The target is a DUF6482 family protein from Salinicola, possibly a single domain of it: MRFEEFVALAQDGQVQRLHIEALSPADYQYRAYIGEESICLLNEDGSPIQERDLSQARQRLRDAGDITNMPLYLVQFMQQFDDLAAGLPRLTHRVPMSIG

The starting binder is a nanobody, numbered sequentially along its chain: EVQLVESGGGVVQPGGSLRLSCVASRIDFSRHLFAWYRQTPGNQRDWLATILTSGRAGYADSVKGRFTVSRDNAKNTVYLQMNSLRPEDTALYYCRDLNADYWGQGTLVTVSS

Here is the predicted structure of the unmutated complex.
């Protein structure tokens, strides 16, 4: 889902929650939960939006405006991606947060 | 649960071609978006291409014009056609389901002269 499309849905109250996923110390991505499904937020070129840190993620959401009532979570993975490729379960820690 | 199995990696000379496959199971494949990534030792995974449900695709600048992503919904398969391969394309290649947030095990591509 494109970011602008997500913003419109979030402003309309259609987004159940947003996760900021800390995939590595310099790779934070977005996952929106809409209806019974989830989706990664994308740039115009189809690449996943990738923030270098949590402050940049907060700034992007702050700049979108009028989405402060949407539930927001930081998701931290307790395992590296290489462990996940070995078929081990994904261990996560989910922390409520505010856009700031 | 979702399963993604990559295949088609191998050793190839510079200028050569390879076609990677990613077979997905236990999902409604036609409703999911997929991406290809690659990783070299000591680096983060780099996004290469995304294939939408419509079959439209986006590419990273580093592979645009050389790589083509496609999908066959009847076979639950995503492909990465890699042409004009270079030594710097040597990496472990991953398929990702962007809806299920699931990664395959990776398939190794080695380009050496």
């Amino acid at each position: 889902m494109r970011f602008e499309e997500f913003v419109a849905l979030a402003q309309d109250g259609q987004v159940q929650r947003l996760h900021i996923e800390a995939l590595s110390p310099a790779d934070y991505q977005y996952r929106a939960y809409i209806g019974e499904e989830s989706i990664c937020l994308l740039n115009e070129d189809g690449s996943p939006i990738q923030e270098r840190d949590l402050s940049q993620a907060r700034q992007r959401l702050r700049d979108a405006g009028d989405i402060t009532n949407m539930p927001l979570y930081l998701v931290q993975f307790m395992q590296q991606f290489d462990d996940l490729a070995a078929g081990l379960p994904r261990l996560t820690h989910r922390v409520p947060m505010s856009i700031g | 649960e979702v399963q993604l199995v990559e295949s088609g990696g191998g050793v190839v000379q510079p200028g050569g071609s390879l076609r990677l496959s990613c077979v997905a199971s236990r999902i409604d494949f036609s409703r999911h978006l997929f991406a290809w990534y690659r990783q070299t030792p000591g680096n983060q995974r780099d996004w290469l291409a995304t294939i939408l449900t419509s079959g439209r695709a986006g590419y990273a600048d580093s592979v645009k014009g050389r790589f083509t992503v496609s999908r066959d919904n009847a076979k639950n398969t995503v492909y990465l056609q890699m042409n004009s391969l270079r030594p710097e394309d040597t990496a472990l290649y991953y398929c990702r389901d962007l809806n299920a947030d699931y990664w395959g095990q990776g398939t190794l591509v080695t380009v050496s002269s």

The site spans target strand residues including E21, Q29, R31 and S38 to C40, along with loops at D45 to P48 and A85 to P89. Initially, the binder's CDR3 lies against the strands, while its W47 and T50 meet the loop around target G46. All edits are to the binder. Nothing here is measured in an experiment: structures and binding effects alike are computed predictions.

The first variant is R96E/D101Y. In CDR3, R96 hydrogen-bonds to target Q29 near the like-charged target R31, while D101 forms salt bridges with target R31 and R90 but sits near acidic E21. If both edits are made, binding is likely to be poorer. No reliable pose emerges, so neither edit can be singled out.

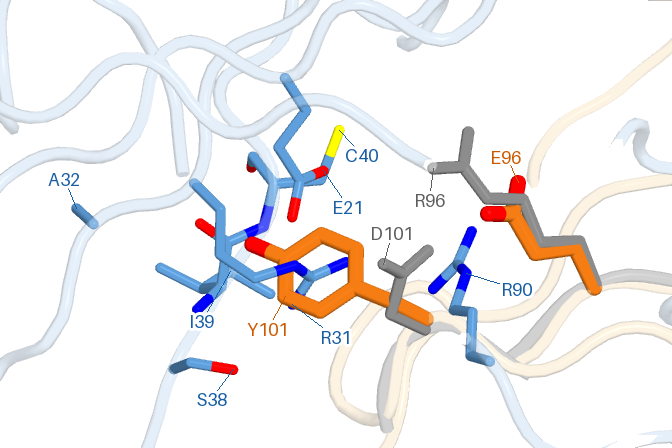
R96E/D101Y overlaid on the earlier pose near target R31 and R90, with old side chains gray, new ones orange and target residues blue. Throughout, dashed lines are the polar contacts of just the one model drawn; the text follows the consensus of the predictions, so the two can differ.

Y59L/D101L replaces the same aspartate, along with a CDR2 tyrosine that grazes target D45. Predicted affinity is higher than the starting binder's, and this becomes the working design. The pose shifts: L101 packs on target R31, L59 has no steady contact, A100 takes over from N99 in bonding to target R31, and the N99 side chain bonds to the target S38 backbone. Framework packing on target F81 is lost. Leucine may suit the arginine's hydrocarbon stem while avoiding repulsion from target E21, though Y59L could contribute.

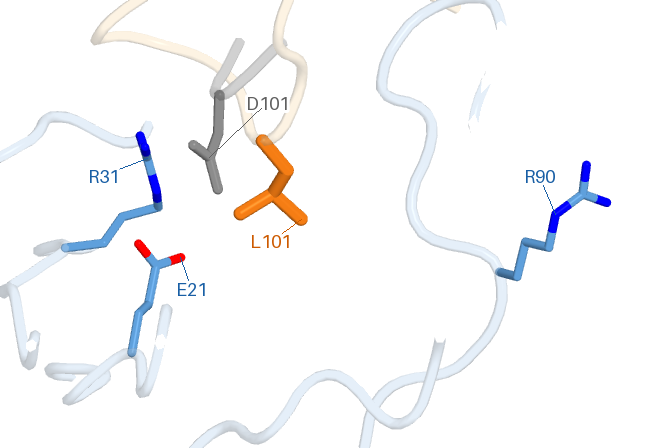
D101L beside target E21, R31 and R90.

R96E alone reverses the charge of the residue bonded to target Q29. The predicted effect on binding is strongly unfavorable, and the complex cannot be placed with confidence. An acid might seem a better neighbor for target R31, but arginine's reach and hydrogen-bond donors probably matter more.

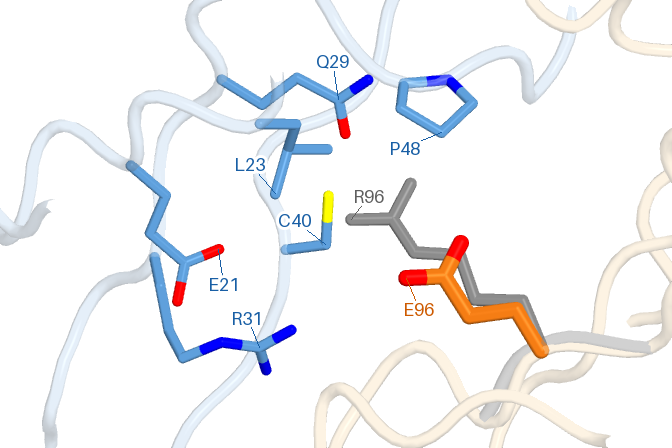
R96E overlaid on the earlier pose near target Q29 and R31.

R31K/R56S changes the binder's own R31, which forms a salt bridge from CDR1 to target E37, and R56, which has no steady partner. This binder is predicted to outperform the working design and replaces it. Neither new residue holds a target contact, although framework W103 regains its packing on target F81. The contacts do not clearly explain the gain.

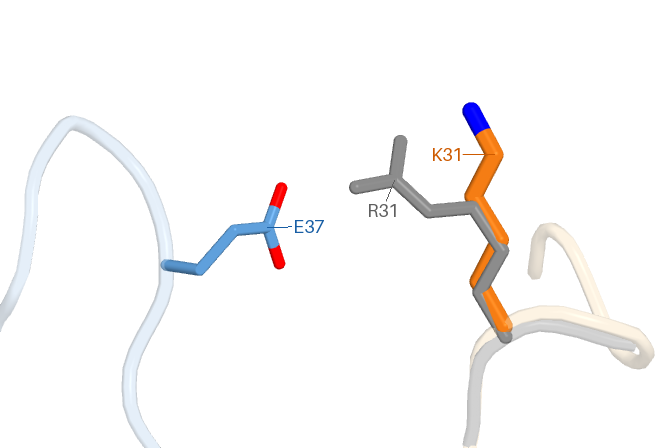
Binder R31K beside target E37.

G58S/L59K alters adjacent CDR2 residues that only brush target D45. With both edits, binding is likely to be much poorer. The model yields no trustworthy pose. Lysine could in principle pair with that aspartate, but the spot may need glycine's small size or flexibility.

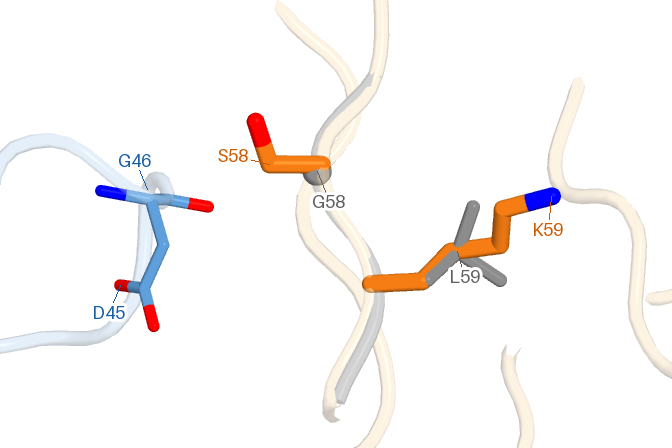
G58S/L59K overlaid on the earlier pose near target D45 and G46.

L59G/R96S trims both the leucine near target D45 and the arginine bonded to target Q29. Computed affinity is far lower than the working design's, with no dependable pose. Serine is probably too short to do the arginine's job, though the glycine may also cost something.

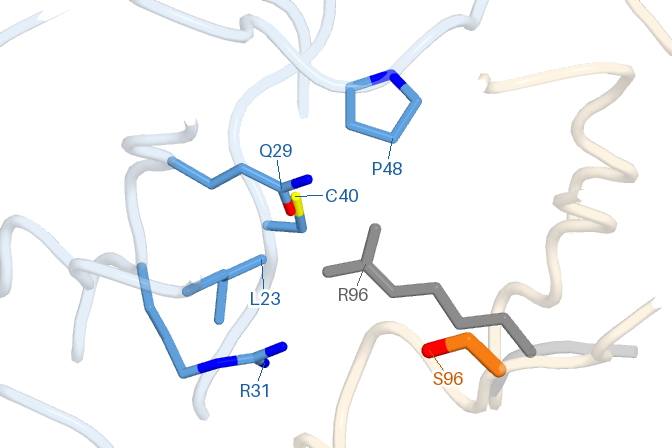
R96S near target Q29, R31 and P48.

In A100P/L101D, the old alanine makes a backbone hydrogen bond to target R31, and the leucine now packs on target R31, F77, F81, L88 and P89. The predicted effect is very unfavorable, and placement is uncertain. Proline constrains the backbone and lacks an amide hydrogen, while aspartate brings charge to a largely nonpolar patch; either could be responsible.

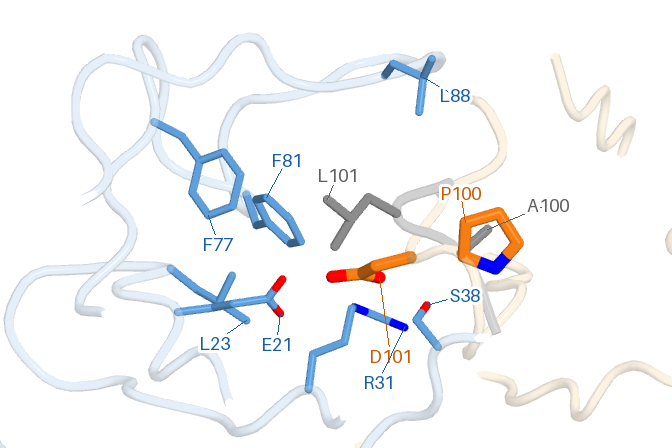
A100P/L101D overlaid on the earlier pose near target R31, F81 and L88.

T50V/R96Y replaces a CDR2 threonine that packs on target G46 and bonds to its backbone, together with the partner of target Q29. This binder is expected to fall far short of the working design. No convincing pose is found. Valine keeps threonine's shape without its hydroxyl, but losing R96 might alone account for the result.

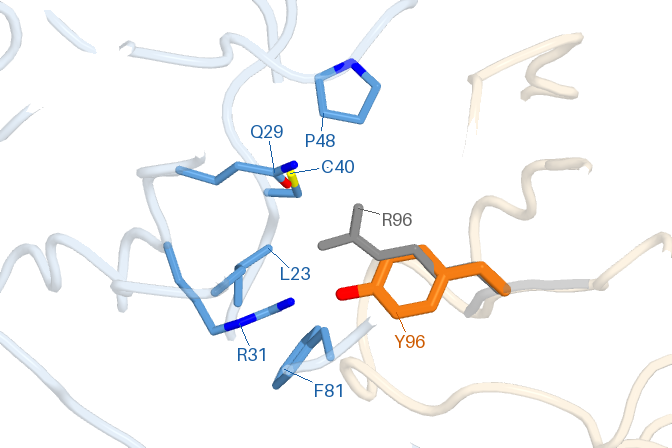
R96Y overlaid on the earlier pose near target Q29, R31 and F81.

L98R changes a CDR3 leucine that packs on target C40 and uses its backbone to bond with target C40 and R31. If this edit is made, binding is likely to be far poorer. The pose is unresolved. A long, charged side chain presumably fits badly where the binder presses against the target strand.

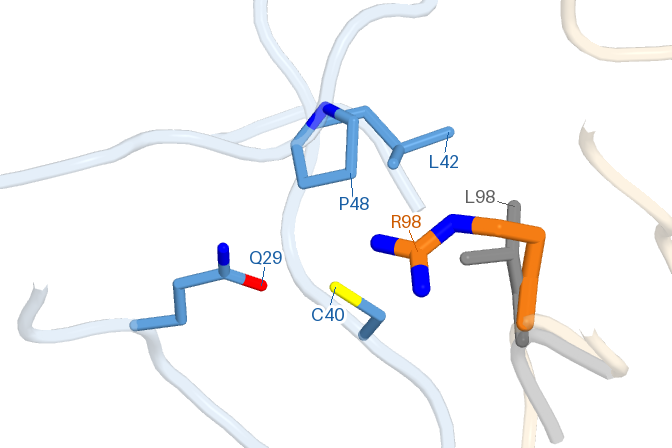
L98R overlaid on the earlier pose near target Q29, C40 and L42.

L52Y enlarges a CDR2 residue that has no steady target contact. Modelled affinity is higher, and the edit joins the working design. Y52 packs on target L42, suggesting that the ring reaches a nonpolar surface the leucine could not.

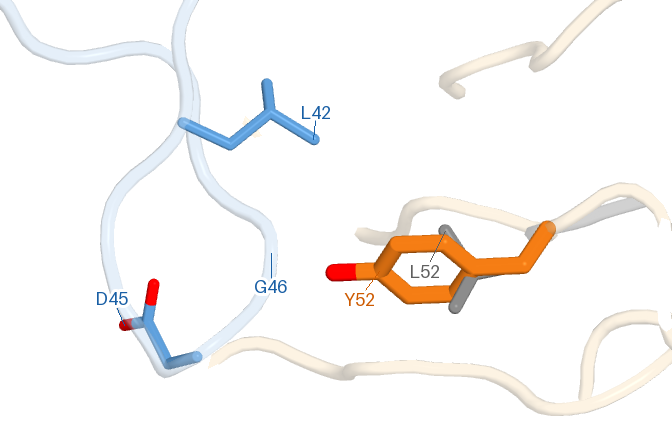
L52Y beside target L42, D45 and G46.

T50Q/R96H alters the residues hydrogen-bonded to target G46 and Q29. The computed effect on binding is heavily unfavorable, and no credible pose results. Both replacements can form hydrogen bonds, but glutamine is longer than threonine and histidine shorter than arginine, so the geometry may no longer fit.

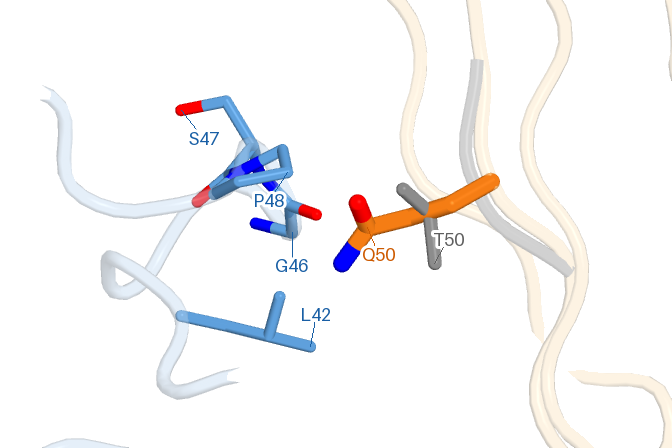
T50Q overlaid on the earlier pose near target G46, S47 and P48.

N99Y replaces the CDR3 asparagine that bonds to target S38 through both backbone and side chain. This binder is predicted to underperform the working design by a wide margin. Y99 packs on target E37 and I39, but the bonds to S38 disappear, and the packing apparently cannot repay them.

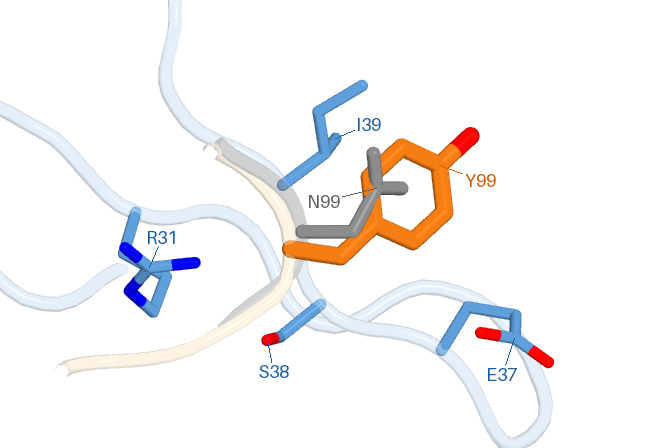
N99Y beside target E37, S38 and I39.

N99F/Y102W changes that same partner of target S38 and a CDR3 tyrosine resting on target L88. With this pair, binding is likely to be much weaker. F99 packs on target E37 and I39, W102 on target G87 and L88, and L98 gains target L42. However, the S38 bonds vanish, L33 leaves target I39 and Y52 leaves target L42, so added bulk may disturb the surrounding fit.

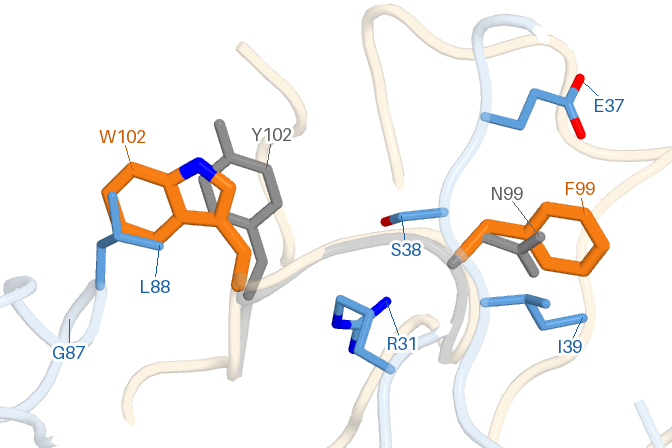
N99F/Y102W near target S38, I39, G87 and L88.

R96Q/L101Q replaces the arginine bonded to target Q29 and the leucine packed on target R31, L88 and P89. Predicted affinity is far lower. Q96 merely skims target Q29 and P48, Q101 keeps only target R31, and A100 loses its backbone bond. Glutamine seems to supply neither arginine's reach nor leucine's nonpolar packing.

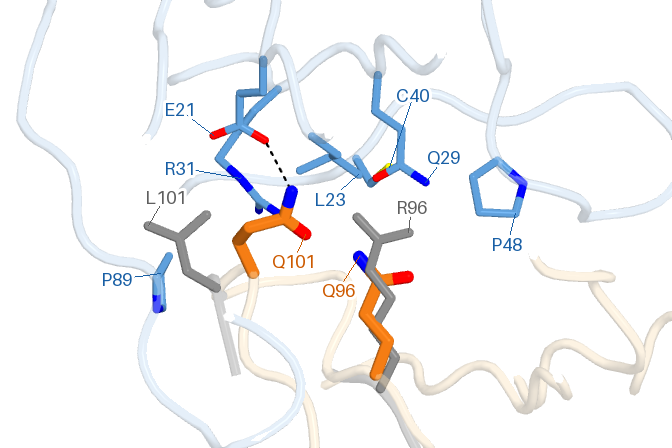
R96Q/L101Q near target Q29, R31 and P89.

Y52F/L101D removes the hydroxyl from the ring on target L42 and again replaces the leucine against target R31, L88 and P89. The predicted effect is unfavorable. F52 keeps target L42 and adds R2 and G46. D101 forms a salt bridge with target R31 but lies near E21 and gives up the loop packing. Despite some new contacts from L98 and N99, hydrogen bonds from R96, A100 and the N99 side chain are lost. The aspartate is the likelier cause, though it is not isolated.

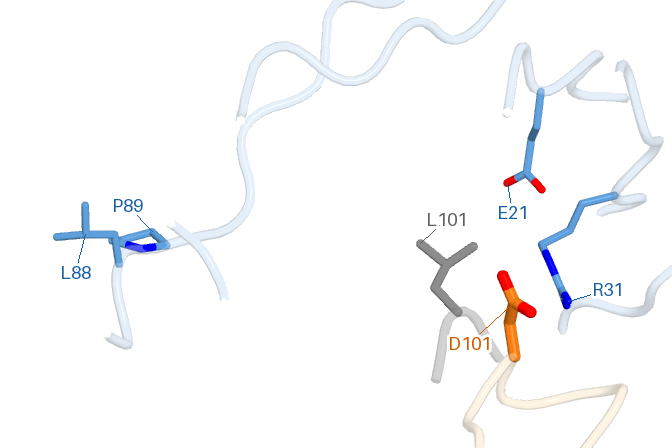
L101D near target E21, R31, L88 and P89.

N99R/Y102L again changes the partners of target S38 and L88. This binder is expected to bind far less well than the working design. R99 makes backbone bonds to target R31 and S38, packs on target I39 and forms a salt bridge with target E37; L102 touches target G87 instead of L88. Even with further contacts from L98 and W103, the missing side-chain bond to the target S38 backbone may be decisive.

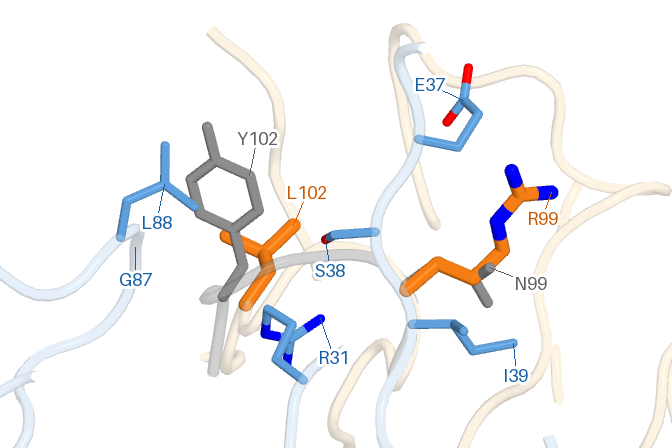
N99R/Y102L near target E37, S38, G87 and L88.

L59V/Y102D shrinks the leucine grazing target D45 and puts an acid in place of the tyrosine on target L88. If both edits are made, binding is likely to be comparable, and the working design stays. Both contacts persist, suggesting that these positions have some latitude.

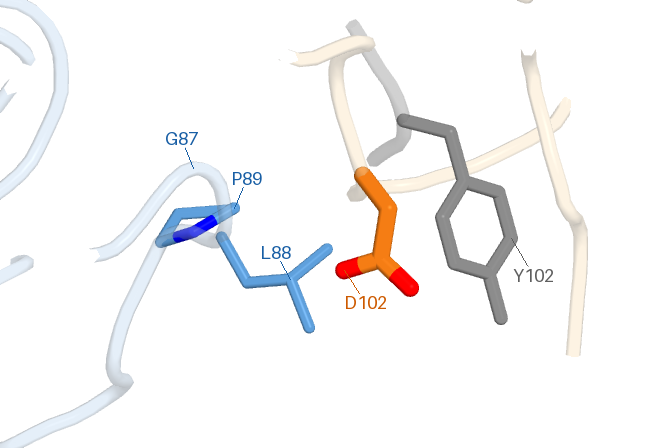
Y102D beside target G87, L88 and P89.

L33F/N99V enlarges a CDR1 leucine packed on target I39 and replaces the asparagine bonded to target S38. Computed affinity is much lower, with no reliable pose. Valine cannot make asparagine's side-chain bond, and phenylalanine may add crowding.

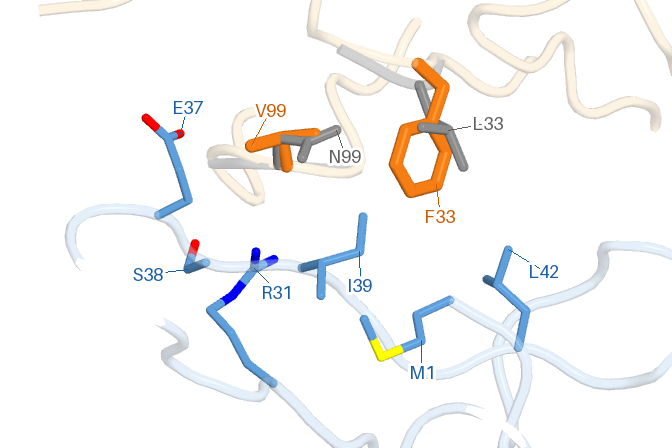
L33F/N99V overlaid on the earlier pose near target S38 and I39.

A100P/L101D returns, now with Y52 present, replacing the alanine bonded to target R31 and the leucine on target R31, L88 and P89. The predicted effect is strongly unfavorable. P100 loses the backbone bond, and Y102 leaves target L88. D101 forms salt bridges with target R31 and R90, and N99 gains a backbone bond to that R31, but these evidently cannot offset the losses and the nearness of target E21.

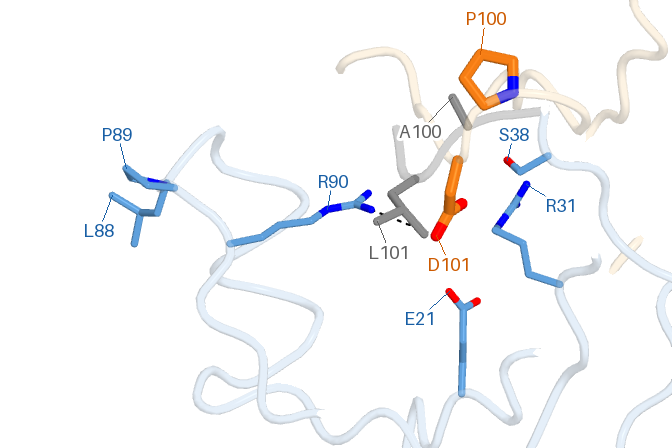
A100P/L101D near target E21, R31 and R90.

The best design overall carries R31K/L52Y/R56S/Y59L/D101L, has a confidently modelled interface and is predicted to bind far better than the start: EVQLVESGGGVVQPGGSLRLSCVASRIDFSKHLFAWYRQTPGNQRDWLATIYTSGSAGLADSVKGRFTVSRDNAKNTVYLQMNSLRPEDTALYYCRDLNALYWGQGTLVTVSS

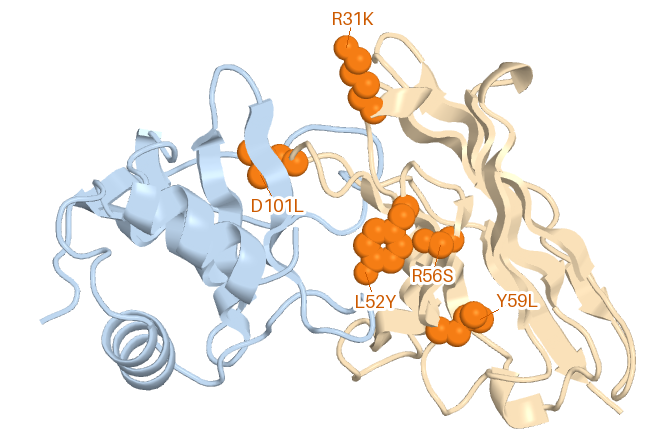
The final complex, with the target pale blue, the binder pale orange and side chains that differ from the start as orange spheres.

For this target, the predictions favor a CDR3 that hydrogen-bonds along the strands, flanked by nonpolar packing. They favor arginine at binder position 96 for target Q29, leucine at 98 against target C40, asparagine at 99 for the target S38 backbone, alanine at 100 with its backbone free to bond to target R31, and leucine at 101 against target R31, L88 and P89. An aromatic ring at 52 adds packing on target L42. The best design also retains L33 on target I39, and W47 and T50 on the loop around target G46, though none of these is tested alone. Binder positions 59 and 102 appear more forgiving.

The predictions argue against replacing R96 or N99 and against arginine at 98. With less certainty, because the edits come in pairs, they disfavor proline at 100, polar residues at 101 and changes to G58. Extra salt bridges or bulk are not expected to help when they cost the existing hydrogen bonds.